# Reshaping a minibinder against phosphoribosyl-AMP cyclohydrolase

Our target was phosphoribosyl-AMP cyclohydrolase from Sinorhizobium medicae, an enzyme of histidine biosynthesis. The site consisted of several strands, their neighboring loops and a helix near the C-terminus.

Target sequence: MMTLTFASPPQNKSDLETGPAFTPRFDEKGLITAVVTDAGDGALLMVAHMNAEALALTLETGVAHYYSRSRRRLWKKGESSGNVQAVREIRTDCDQDAIWLKVSVAGHDATCHTGRRSCFYRTVGVDEGQAKLVITDDERHFDLKQVYAES

The starting minibinder, 90 residues long: SSELDRIIRKFRGYLEEHARNGNEEMRRIIEKMQEILDKAENGGDASEIRRLLEELKKEAERVENPRMRKRLLDLWYVLRYLVNEAIKRR

This is the structural model for those sequences.
Amino acid sequence: MMTLTFASPPQNKSDLETGPAFTPRFDEKGLITAVVTDAGDGALLMVAHMNAEALALTLETGVAHYYSRSRRRLWKKGESSGNVQAVREIRTDCDQDAIWLKVSVAGHDATCHTGRRSCFYRTVGVDEGQAKLVITDDERHFDLKQVYAES
Amino acid sequence: SSELDRIIRKFRGYLEEHARNGNEEMRRIIEKMQEILDKAENGGDASEIRRLLEELKKEAERVENPRMRKRLLDLWYVLRYLVNEAIKRR
């Protein structure tokens, strides 16, 4: 298996935004933001970071790999649980400084360690001049009866 | 290799759980997923396995219940990954 490498982004804006070369722009710490959605219904699942190795492995293997800033190491989503994220499509934004992963999630469709479908389960609002959180999506995706209700 | 075996074992558990909680259509499709994975692990012909995968994807796509269809396709894409890895490690 050949390991992909990435050329530096071109200085020419037209080449960067409309050219055919994939030249991801990593930040000063060697990281690029990955936004992860469910390929089947578009739900936003999580946001994480990739270094060049994680991005190359994701492209080469078809399963999502990330870089943990806190552990300073590569990790494959679902490595311990077996609930890997099979990548159905990868996009980048116009200046190639973010990655959009469209994935299929194995197991119970519980991307978040809290057992929720998405890590984005709280709504941000303002109440009497203070920023507040309200849990909006409290459903646990380990209850498969609700998912497979008979027709 | 031992990592792949652990992932496959957990995936088989998920297949069984989904089959228990699904209707007959779901169970039938999942049983085919199990059969394909068995072939991949036991030296089945790679071209035949990939053909069976594509046929099964079309079957899953025809499931009318949208939640059930989504679940089957999610499982299918992970199945394809695992099958490819099992064949590659031969």

The binder met this site mainly with helices 1 and 4, which lay against the target's stretch from S104 to D109 and reached its helical residues L144 and Y148. A script chose the swaps, making each variant from the best design so far. Every structure and binding effect here was computed, and none was measured.

## 1. D74T/V78L

We began on helix 4. Binder D74 hydrogen-bonded to target S104, close to the like charges of target D38 and D109, while binder V78 rested on target A106. With D74T/V78L, the design was a far poorer predicted binder. It could no longer be placed reliably on the target. A lost hydrogen bond or crowding by leucine may have been responsible, but the two could not be separated.

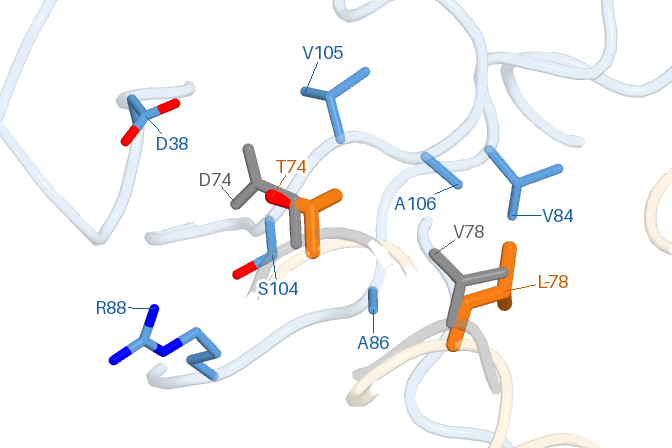
D74T/V78L, with old side chains in gray, new ones in orange and target residues, including D38, S104 and A106, in blue. The close-ups each come from a single predicted structure, whose polar contacts are dashed; some don't hold up in repeat predictions, and the text doesn't count them.

## 2. N65Y

N65Y replaced a binder loop residue that had no lasting contact with the target. Predicted binding was essentially unchanged, so we kept the starting design. The tyrosine only grazed target E150, and binder R67 gained a salt bridge to that same glutamate. The ring probably buried too little surface to matter.

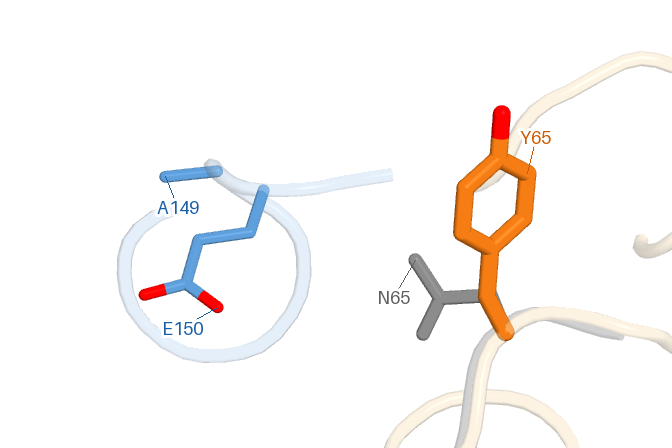
N65Y with target A149 and E150.

## 3. E17L/M26I

On helix 1, binder E17 hydrogen-bonded to target H108 and lay against both it and L144. On helix 2, binder M26 touched target Y148. E17L/M26I was neither a better nor a poorer predicted binder, and was set aside. Leucine lost the hydrogen bond and merely brushed its neighbors, while isoleucine stayed on target Y148. Either that bond was worth little, or gains elsewhere offset it, such as a salt bridge from binder R67 to target E150.

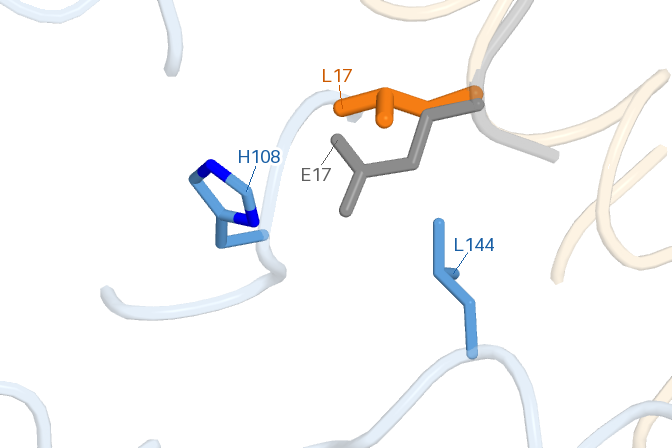
E17L with target H108 and L144.

## 4. V78W

Next, V78W put the largest side chain where the binder's valine had met target A106. The result was a far poorer predicted binder. With no dependable arrangement of the complex, there were no new contacts to read. Most likely, helix 4 lay too close to the target here to accommodate an indole ring.

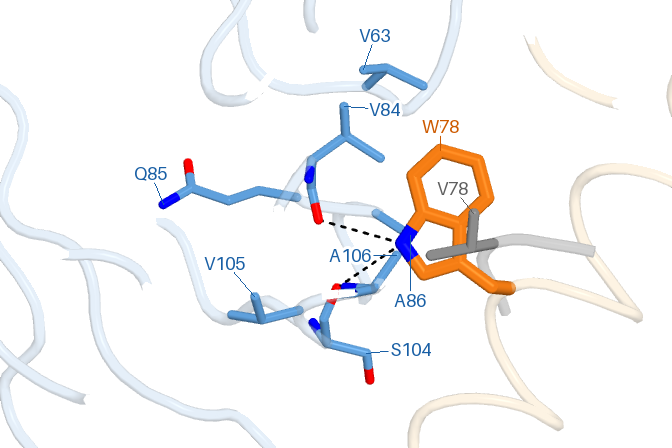
V78W with target V84, A86, S104 and A106.

## 5. N21W/D74M

N21W/D74M replaced binder N21, which lay against target L144 and Y148, and binder D74, the hydrogen-bond partner of target S104. This variant was a much poorer predicted binder, and its placement was uncertain. Both variants that removed D74 had now fared badly, although they took a negative charge away from two target aspartates. Perhaps the bond to S104 outweighed the repulsion, but each carried a second swap that could have done the damage.

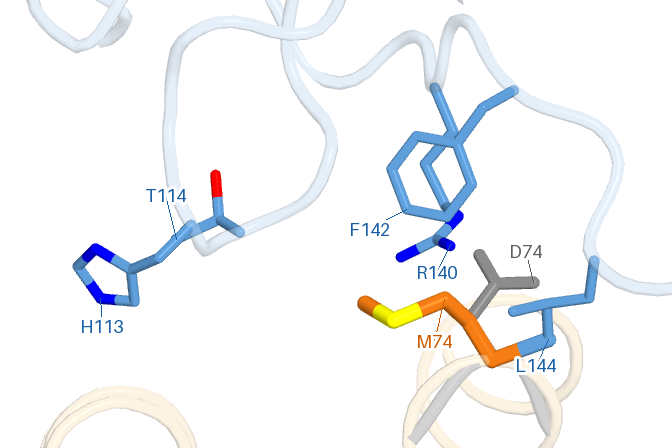
D74M, with the old binder laid onto the new pose, and target H113, T114, R140, F142 and L144.

## 6. K10Q/Y81N

Binder K10 skimmed the target loop from S80 to G82, and binder Y81 leaned on target V63. K10Q/Y81N left predicted binding about where it was, and was not kept. Both new amides found the target backbone, Q10 at S80 and N81 at G62, while binder E3 lost its salt bridge to target K76. The gains and losses may simply have cancelled.

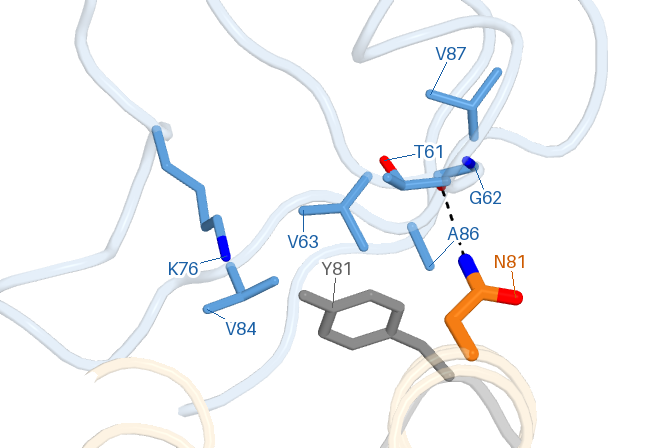
Y81N with target G62, V63 and K76.

## 7. Y77W/V78I

Y77W/V78I enlarged two neighbors on helix 4, where tyrosine had rested on target R88 and valine on target A106. Out came a far poorer predicted binder, with no trustworthy model of the complex. All three variants that enlarged binder position 78 had behaved this way. That suggested a tight space, although only tryptophan was tested alone.

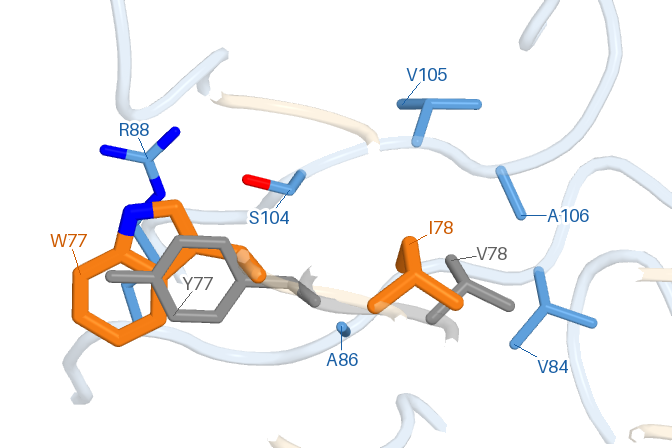
Y77W/V78I with target A86, R88, S104 and A106.

## 8. K70R

Binder K70 formed salt bridges with target D38 and D109, touched D41, and sat near the target's positive R117. K70R, which preserved the charge, made the design a poorer predicted binder. Arginine kept all the same partners, so the contacts did not explain the drop. Its broader charged group may have fitted less comfortably beside R117. The starting design remained the best design so far.

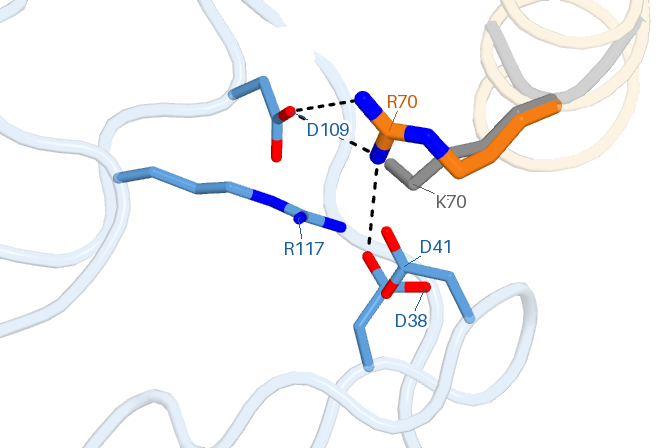
K70R with target D38, D41, D109 and R117.

## 9. H18Y

Back on helix 1, binder H18 lay against target L144 and Y148, hydrogen-bonding to Y148 and to the backbone of target G107. H18Y was a better predicted binder and became the best design so far. Tyrosine kept the G107 bond and both packing partners, though it gave up the bond to Y148. Nearby, binder N23 gained a backbone-to-backbone hydrogen bond with Y148. The larger ring plausibly filled the space between the target's loop and helix more fully.

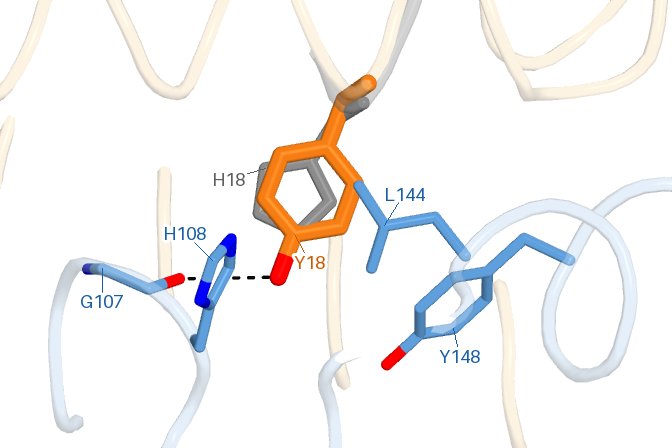
H18Y with target G107, H108, L144 and Y148.

## 10. N65T/K70Q

With Y18 in place, binder N65 just reached target E150, and binder K70 still bridged target D38 and D109. N65T/K70Q gave a poorer predicted binder. Threonine grazed target V147, while glutamine touched target G40 and made neither salt bridge. Losing the positive charge at this acidic patch seemed the likelier cause, though neither swap was isolated.

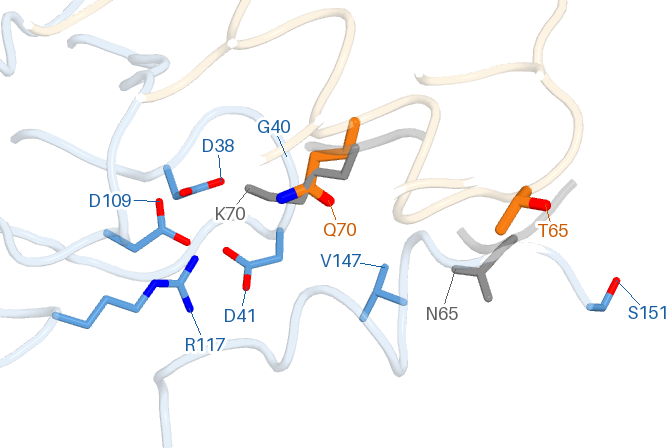
N65T/K70Q with target D38, G40, D109 and V147.

## 11. R67Y

R67Y changed a helix 4 arginine that lay against target V147. The variant was an equally good predicted binder, more or less, and was not carried forward. Tyrosine settled on the same valine. Presumably a ring and the hydrocarbon stem of arginine served similarly for this contact.

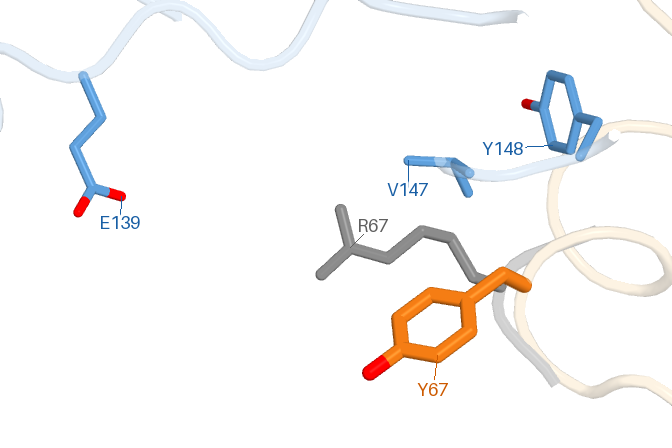
R67Y with target E139, V147 and Y148.

## 12. R71M/Y81V

Binder R71 hydrogen-bonded to the target backbone at V105, A106 and G107, and touched target D109 and Y148. Binder Y81 rested on target V63 and bonded to K76. After R71M/Y81V, predicted binding hardly moved, and the swaps were dropped. Methionine retained only Y148, while valine nestled against target G62, V63 and A86. Burying a charge costs it its surrounding water, so arginine's bonds may have brought little net benefit. Alternatively, new contacts compensated, including a salt bridge from binder K10 to target D109.

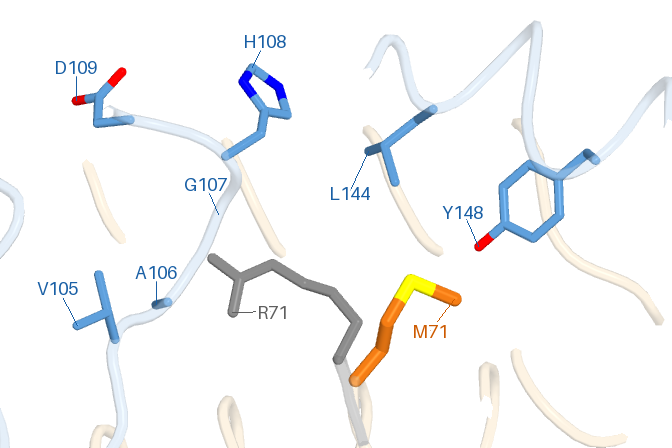
R71M with target V105 through D109, L144 and Y148.

## 13. K10I/R71K

K10I/R71K replaced that same backbone-bonding arginine, together with binder K10, which now bonded to the backbone of target S80 and touched S80 and G82. This was a slightly better predicted binder, and we carried both swaps forward. Isoleucine lay against target S81 and G82. Lysine at 71 kept the backbone bonds and the Y148 contact, and formed a salt bridge with target D109. Binder I7 and F11 also came to rest on target V84 and A106, respectively. Either the charge pairing or snugger packing of helix 1 could have supplied the small gain.

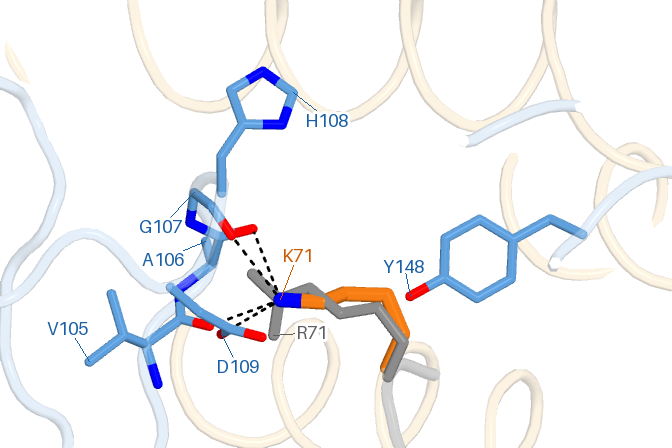
R71K with target V105 through D109 and Y148.

## 14. N65D

N65D put an acid in place of the binder asparagine that faintly touched target E150. The design became a poorer predicted binder, so asparagine stayed. Aspartate made no persistent contact, and binder E17 lost its hold on target H108 and L144. Since uncharged tyrosine had been tolerated here, repulsion from E150 was a reasonable explanation.

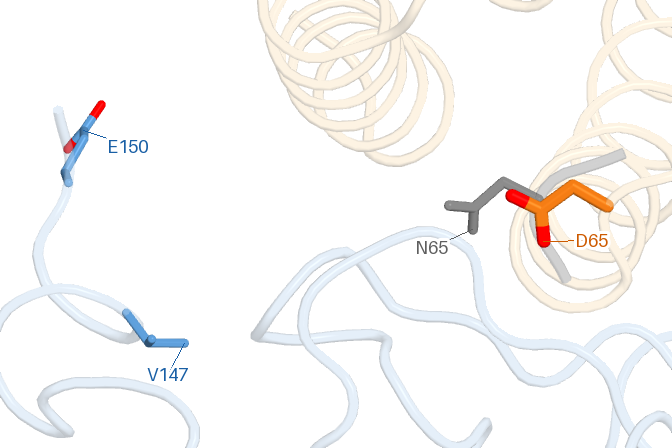
N65D with target V147 and E150.

## 15. K71R/L75F

Binder K71 held the target backbone from V105 to G107 and paired with target D109, while binder L75, one turn along, touched target A106. K71R/L75F proved a better predicted binder, and both swaps were kept. The restored arginine bonded to the backbone of V105 and G107 and lay against target D109 and Y148, without the salt bridge. Phenylalanine covered both A106 and G107. Such small residues leave a flat surface that could suit a ring, although F75 was never tested alone.

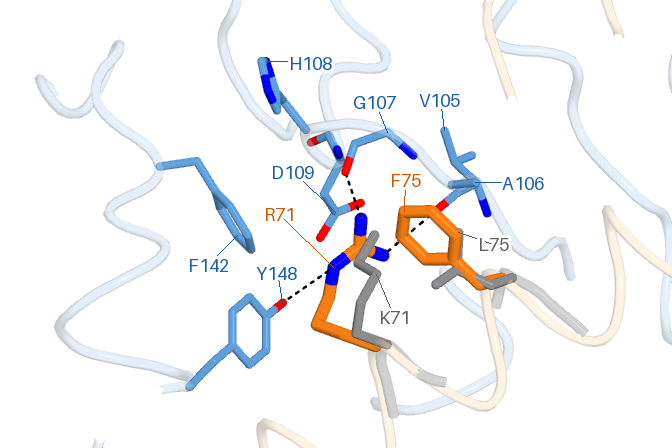
K71R/L75F with target V105 through D109, F142 and Y148.

## What the predictions favored

The overall best design carried K10I/H18Y/L75F. It was a far better predicted binder than the start, and its interface was modelled with confidence.

Final sequence: SSELDRIIRIFRGYLEEYARNGNEEMRRIIEKMQEILDKAENGGDASEIRRLLEELKKEAERVENPRMRKRLLDFWYVLRYLVNEAIKRR

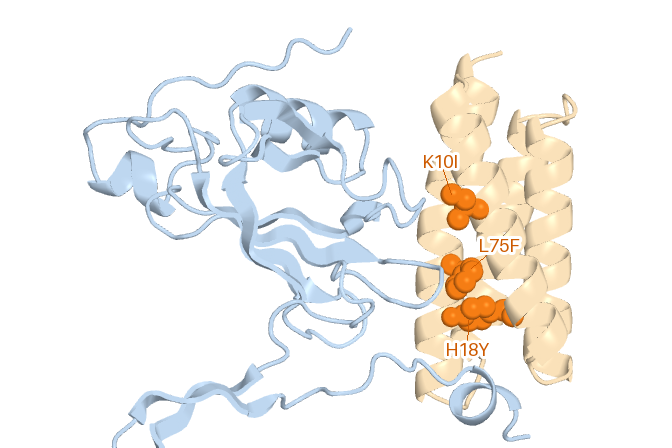
The final complex, with the target in pale blue, the binder in pale orange and the K10I/H18Y/L75F side chains as orange spheres.

So what did this target want? The predictions favored aromatic rings around its A106 to H108 loop, supplied by binder F11, Y14, Y18 and F75. The clearest case was Y18, which spanned that loop and the target's L144 and Y148. Isoleucine at binder position 10 accompanied a smaller gain.

On helix 4, they favored lysine at 70, facing target D38 and D109, and a compact valine at 78, against target A106. Keeping binder D74 for target S104 looked prudent, on less direct evidence. Binder position 71 accepted several long side chains that reached target Y148, and positions 17, 26, 67 and 81 also appeared tolerant.

The changes to avoid in the binder, by these predictions, were extra bulk at 78, a negative charge at 65, and replacing the lysine at 70, even with arginine.